User: The target is CyaY, an iron-sulfur cluster assembly protein from Shewanella putrefaciens. The site spans several strands and their adjoining loops.

Target sequence: MAMTDTEFHQLADDMFQAIESAIETAIDEQDADVDIDASGNVLQLEFVDGSKIVINKQEPLHEIWVATRFGGYHFGFVEGKWLDGRNGGEFMPFVQDSILRQGGIKLSF

Starting minibinder: MSKKEKKKAVYERILSELRKSYKENGNELLPSWIYEVFERLYAEEKELTEQEFYIAFAFAFNELQEEVRREREARRQ

The two are predicted to dock like this:
């Protein structure tokens, strides 16, 4: 059965909440220097060097899109995982690595 | 035009095209036209990096989604 918009929203929101929580913990416990701004379907991170990572829910597409310093990436939910359609990479490890590479912040999930 | 002004112009162009496609497609958010708008406008873009375009699109699409949500809420009242 195809994923509903409601199912997508809940699954994607779980990912966004996990990222937001991990960043808040890093700020509180590691003095991580990152600005986080969540508005509607968009989560924006800005690091001390001015670079950004923007993560957004593309609700009608049932995808999460990520813009990093290195480009744009699309993740769909397939067989219980959020996967990049081009290379099969998983969303959370990708975001974790991207935040480490751009901001020097190691997140724990 | 400054980079800040260019980013704003691209955002406004994307939002305008998204609004137009929404109405042309029966006031429905459909994957086919959303992908079409993204691909067409990305192909047209000559000054912004891939990241900058993705960010402009993300915010423009978020604005459209909020407009649609408000529109549908108003109709139920």
């Amino acid at each position: 059965m195809a994923m509903t918009d409601t199912e997508f929203h809940q699954l994607a929101d779980d990912m966004f909440q996990a990222i937001e929580s991990a960043i808040e913990t890093a700020i509180d416990e590691q003095d991580a220097d990152v600005d986080i701004d969540a508005s509607g379907n968009v989560l924006q991170l800005e690091f001390v060097d001015g670079s950004k990572i923007v993560i957004n829910k593309q609700e009608p597409l049932h995808e999460i899109w990520v813009a990093t310093r290195f480009g744009g990436y699309h993740f769909g939910f397939v067989e219980g995982k959020w996967l990049d359609g081009r290379n099969g990479g998983e969303f959370m490890p990708f975001v974790q690595d991207s935040i480490l590479r751009q901001g020097g912040i190691k997140l724990s999930f | 035009m400054s980079k800040k002004e260019k980013k704003k112009a691209v955002y406004e162009r994307i939002l305008s095209e998204l609004r137009k496609s929404y109405k042309e497609n029966g006031n429905e958010l459909l994957p086919s036209w959303i992908y079409e708008v993204f691909e067409r406008l990305y192909a047209e873009e000559k000054e912004l990096t891939e990241q900058e375009f993705y960010i402009a699109f993300a915010f423009a699409f978020n604005e459209l989604q909020e407009e649609v949500r408000r529109e549908r809420e108003a109709r139920r009242q």

Model: Every structure and binding outcome here comes from computation, not experiment.

User: Binder Ile34 touches target Pro60 and Leu61, while binder Phe38, Glu50 and Phe61 meet target Trp65, Gly71/Gly72 and Gln58/Pro60, respectively. If I put valine in place of Ile34 and Phe38, leucine in place of Glu50 and asparagine in place of Phe61, does binding go down?

Model: Yes, predicted binding drops sharply, and no reliable pose emerges. Shrinking three hydrophobic side chains probably removes too much packing.

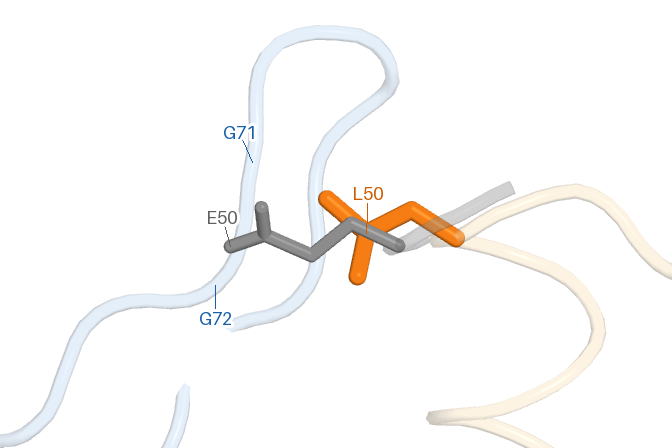
Leucine in place of Glu50 near target Gly71 and Gly72, with the old side chain gray, the new orange and the target blue. These views use one predicted model apiece and draw its polar contacts as dashes; a bond that most other predictions lack is treated as absent in the text.

User: Binder Pro31 rests on target Leu61. With valine in place of Pro31 and Phe38, methionine in place of Ile34 and asparagine in place of Glu50, is the mutant a weaker or stronger partner?

Model: Much weaker, the predictions suggest, with no trustworthy placement. Both mutants lose the ring facing target Trp65, a possible shared cause.

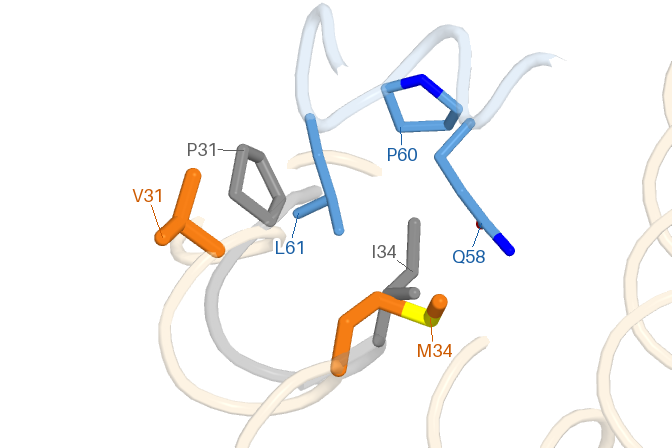
Methionine in place of Ile34 and valine in place of Pro31, near target Pro60 and Leu61.

User: Binder Tyr54 and Phe57 also touch target Trp65, and Tyr54 hydrogen-bonds to target His74. Is it harmful or helpful to put tyrosine in place of Phe38, glutamate in place of Tyr54, glutamine in place of Phe57 and methionine in place of Phe61?

Model: Helpful, by prediction, so this becomes the parent sequence. Tyr38 spans target Trp65 and His74, while Glu54 touches only target Gly72. Gln57 adds a hydrogen bond to target Gln58, and Met61 keeps the earlier packing. Fewer bulky rings may let the helix settle better.

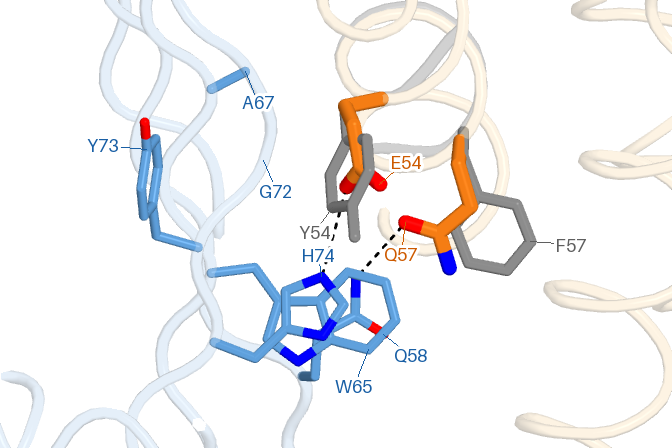
Glutamate in place of Tyr54 and glutamine in place of Phe57, near target Gln58, Trp65 and His74.

User: Binder Glu50, Gln51 and Asn62 hydrogen-bond to the target backbone, and Phe59 touches target Val42. Does leucine in place of Glu50, tyrosine in place of Gln51 and Phe59, and valine in place of Asn62 make a poorer binder?

Model: Yes, a poorer predicted binder. Tyr59 gains a hydrogen bond to target Gln44, but Leu50 and Val62 lack the polar groups that bonded to target Gly72 and Asn41, which may outweigh it.

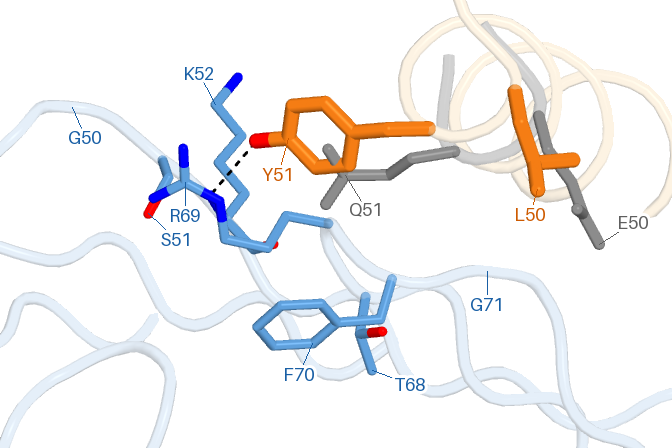
Tyrosine in place of Gln51 and leucine in place of Glu50, near target Lys52, Thr68 and Gly71.

User: Binder Leu29 leans on target Pro60. Is it true that valine in place of Leu29 and isoleucine in place of Phe59 leave binding unaffected?

Model: No, computed binding falls steeply. Val29 still reaches target Pro60, but Ile59 loses target Val42, suggesting that the shorter, branched side chain cannot replace the ring.

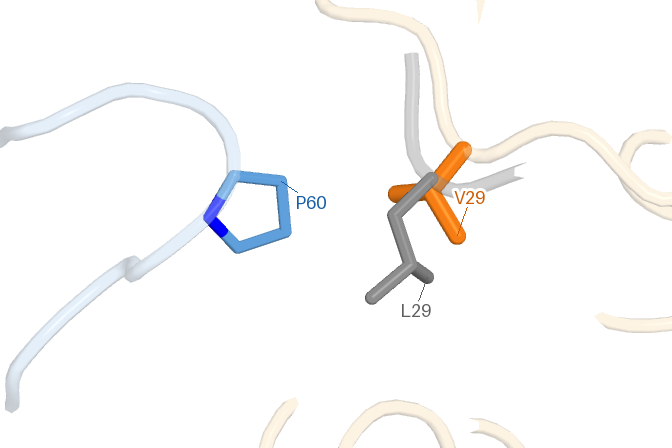
Valine in place of Leu29, near target Pro60.

User: Binder Tyr35 touches target Leu61 and Trp65 and hydrogen-bonds to target Glu63. The binder's own Asn27 and Glu63 have no lasting contacts. If I introduce glycine in place of Asn27, arginine in place of Tyr35 and Glu63, and phenylalanine in place of Tyr38, does binding go down?

Model: Yes, it is predicted to drop. Arg35 forms a salt bridge with target Glu63, but Phe38 loses target His74, and binder Gln57 and Met61 let go of target Gln58. Those losses may be responsible.

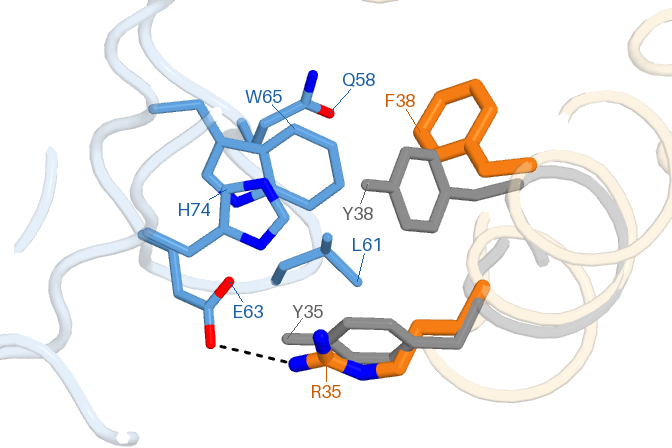
Arginine in place of Tyr35 and phenylalanine in place of Tyr38, near target Glu63, Trp65 and His74.

User: Binder Gln51 bonds to the backbone of target Lys52, and Met61 lies against target Gln58 and Pro60. With histidine in place of Gln51 and leucine in place of Met61, is the mutant weaker or stronger?

Model: Far weaker, as modelled. His51 bonds to the backbone of target Thr68 instead, and Leu61 misses target Pro60, perhaps for lack of reach.

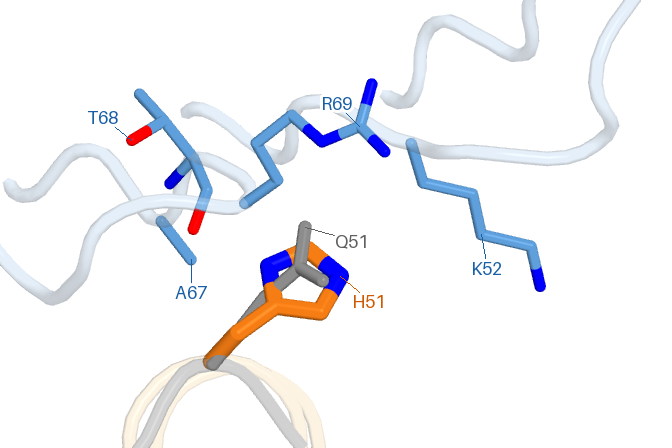
Histidine in place of Gln51, near target Lys52 and Thr68.

User: Binder Gln51 also touches target Ala67 and Thr68, while Val10 is outside the interface. Is alanine in place of Val10, with glycine in place of Gln51, harmful or helpful?

Model: Slightly helpful in the predictions, and both mutations enter the parent sequence. Gly51 only grazes the target, while Tyr38 trades target His74 for a hydrogen bond to target Gln58. Removing bulk may allow a small, favorable adjustment.

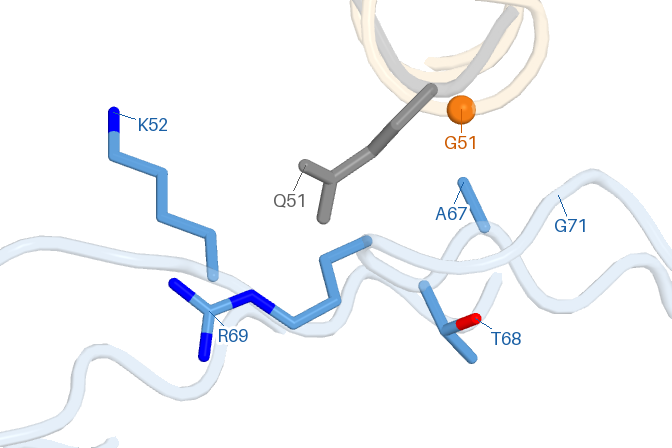
Glycine in place of Gln51, near target Ala67, Thr68 and Gly71.

User: Binder Tyr35 still meets target Leu61 and Glu63. Does arginine in place of both Tyr35 and the binder's noncontacting Glu63 make a poorer binder than the parent sequence?

Model: No, an equivalent one by prediction, so neither is kept. Arg35 retains target Leu61 and replaces the hydrogen bond to target Glu63 with a salt bridge, apparently an even trade.

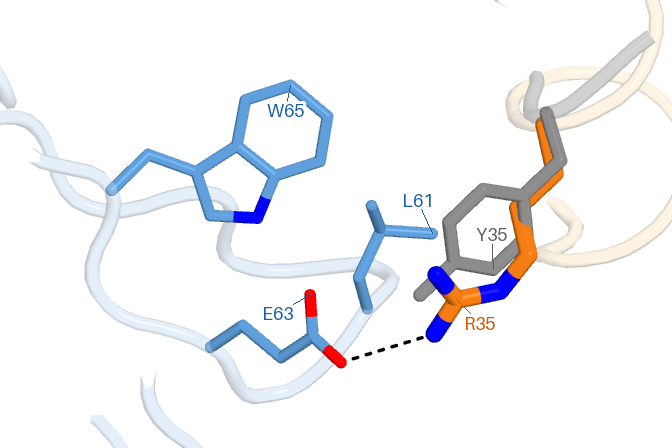
Arginine in place of Tyr35, near target Leu61 and Glu63.

User: Unlike Tyr35, binder Lys3, Leu30 and Glu47 lack stable target contacts. Would arginine in place of Lys3 and Tyr35, isoleucine in place of Leu30 and aspartate in place of Glu47 leave binding unaffected?

Model: No, expected binding rises slightly, making this the parent sequence. Arg35 pairs with target Glu63, Tyr38 regains target His74, and Gln57 bonds to target Gln58. Since the salt bridge brings no gain in the previous mutant, the other mutations may help indirectly.

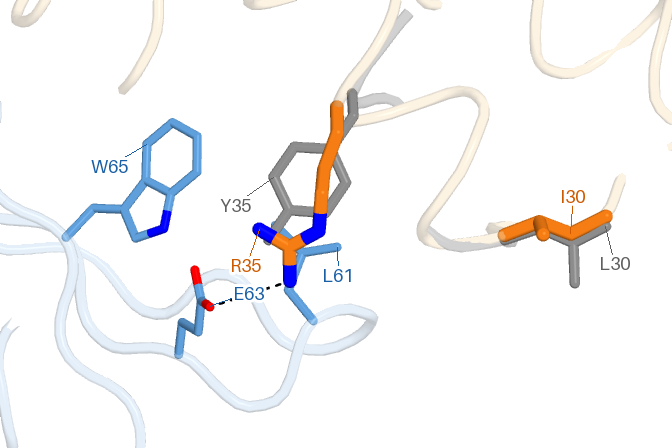
Arginine in place of Tyr35 and isoleucine in place of Leu30, with target Leu61, Glu63 and Trp65.

User: Binder Glu54 now touches target Ala67, Gly71 and Gly72, and Gln57 meets target Gln58 and Trp65. If I put leucine in place of Ile30 and Met61, tyrosine in place of Glu54 and phenylalanine in place of Gln57, does binding go down?

Model: Yes, modelled binding drops greatly. Tyr54 gains contacts, including target Trp65 and Tyr73, but the binder shifts. Tyr38 loses target Trp65, and Ile34 and Leu61 lose target Pro60. The added rings may crowd out existing packing.

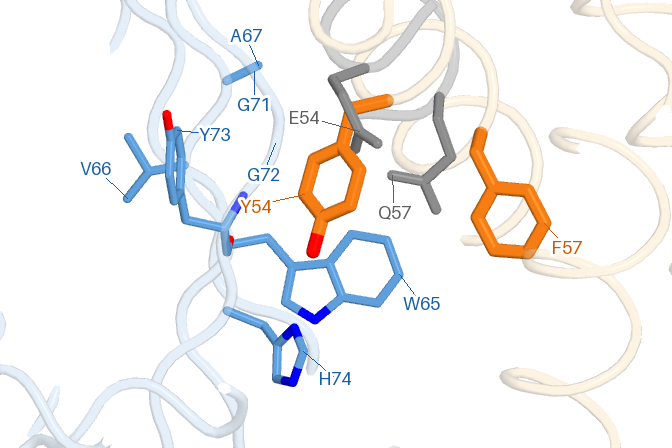
Tyrosine in place of Glu54 and phenylalanine in place of Gln57, near target Trp65 and Tyr73.

User: Binder Lys20 and Ser21 sit off the interface. With arginine in place of Lys20, glycine in place of Ser21, aspartate in place of Glu54 and tryptophan in place of Gln57, is the mutant weaker or stronger?

Model: Neither, by prediction, so the parent sequence stays. Asp54 bonds to the backbone of target Gly72. Trp57 both touches target Trp65 and hydrogen-bonds to target Gln58, seemingly filling glutamine's role.

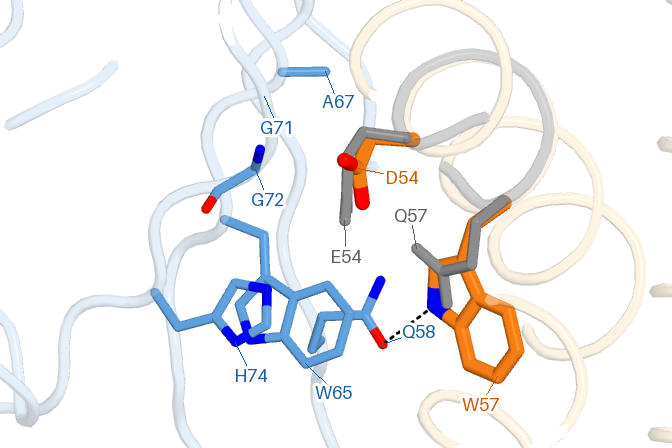
Aspartate in place of Glu54 and tryptophan in place of Gln57, near target Gln58, Trp65 and Gly72.

User: Consider the binder residues facing target Gln58 through Trp65. Is tyrosine in place of Arg35 and Gln57, with phenylalanine in place of Tyr38 and Met61, harmful or helpful?

Model: Neither, as computed, and nothing carries forward. Tyr57 lacks the bond to target Gln58, but Tyr35 bonds to target Glu63, Phe38 keeps target Trp65 and His74, and Phe61 keeps target Pro60. Preserved packing probably explains the tolerance.

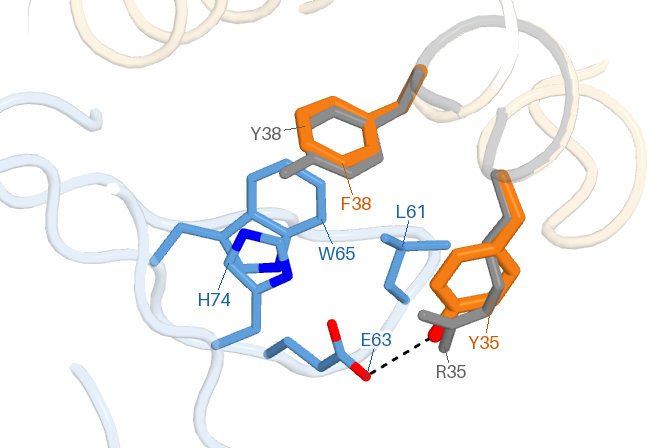
Tyrosine in place of Arg35 and phenylalanine in place of Tyr38, near target Glu63, Trp65 and His74.

User: Binder Glu39 and Glu73 make no persistent contacts. Does glycine in place of Glu39, aspartate in place of Glu54, phenylalanine in place of Gln57 and alanine in place of Glu73 give a poorer binder?

Model: No, predicted binding is equivalent, and the parent sequence stands. Asp54 hydrogen-bonds to target His74, and Phe57 stays on target Trp65, perhaps offsetting the hydrogen bonds lost.

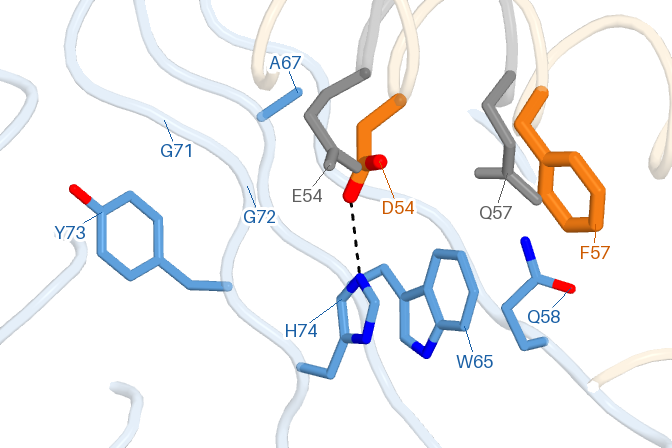
Aspartate in place of Glu54 and phenylalanine in place of Gln57, near target Trp65 and His74.

User: Binder Phe59 covers target Val42 and Val54, and Asn62 bonds to the backbone of target Asn41. Would alanine in place of Arg35, lysine in place of Glu54 and Phe59, and glutamine in place of Asn62 leave binding unaffected?

Model: No, predicted binding falls sharply, with no dependable pose to inspect. Putting a charge against the valines and removing the salt bridge are plausible causes.

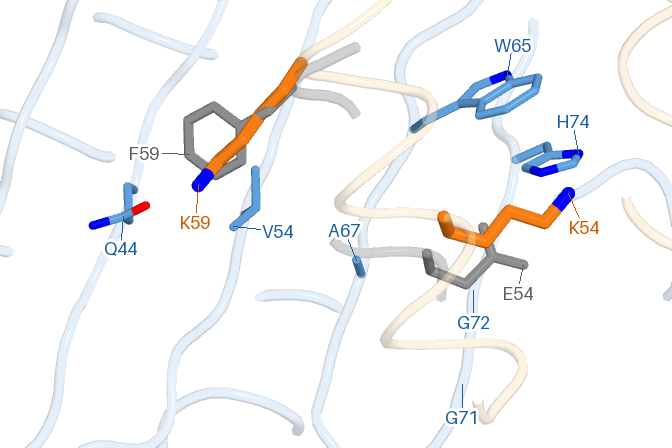
Lysine in place of Glu54 and Phe59, with target Val54, Trp65 and Gly72.

User: Which design is best overall, and what does this target want?

Model: The current parent sequence is best, with a confidently modelled interface and far better predicted binding than the start: MSRKEKKKAAYERILSELRKSYKENGNELIPSWIREVYERLYAEEKDLTEGEFEIAQAFAMNELQEEVRREREARRQ

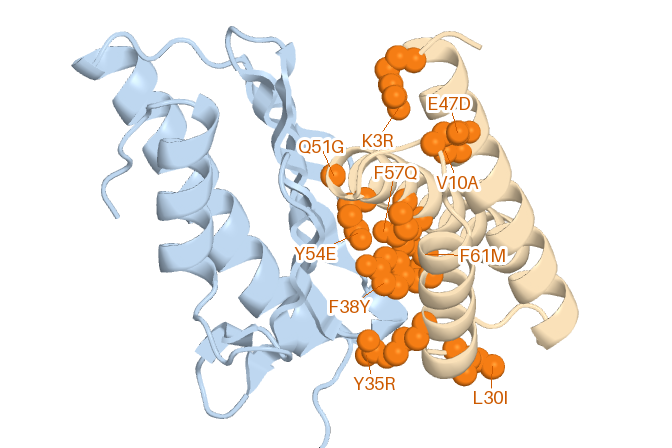
The final complex, with the target pale blue, the binder pale orange and the changed side chains as orange spheres.

The predictions favor hydrophobic cover for target Pro60 and Leu61, supplied by binder Leu29, Pro31, Ile34 and methionine or phenylalanine at 61. They also favor an aromatic ring at binder position 38 against target Trp65, and Phe59 against target Val42 and Val54.

Around that core, the binder does well with arginine or tyrosine at 35 for target Glu63, glycine at 51, an acidic residue at 54, and Asn62 bonding to the target backbone. Position 57 accepts glutamine or aromatic rings.

The predictions disfavor valine at 38, leucine at 61, rings at 51 and replacing Phe59. Every mutant combines several mutations, so each of these preferences remains an inference.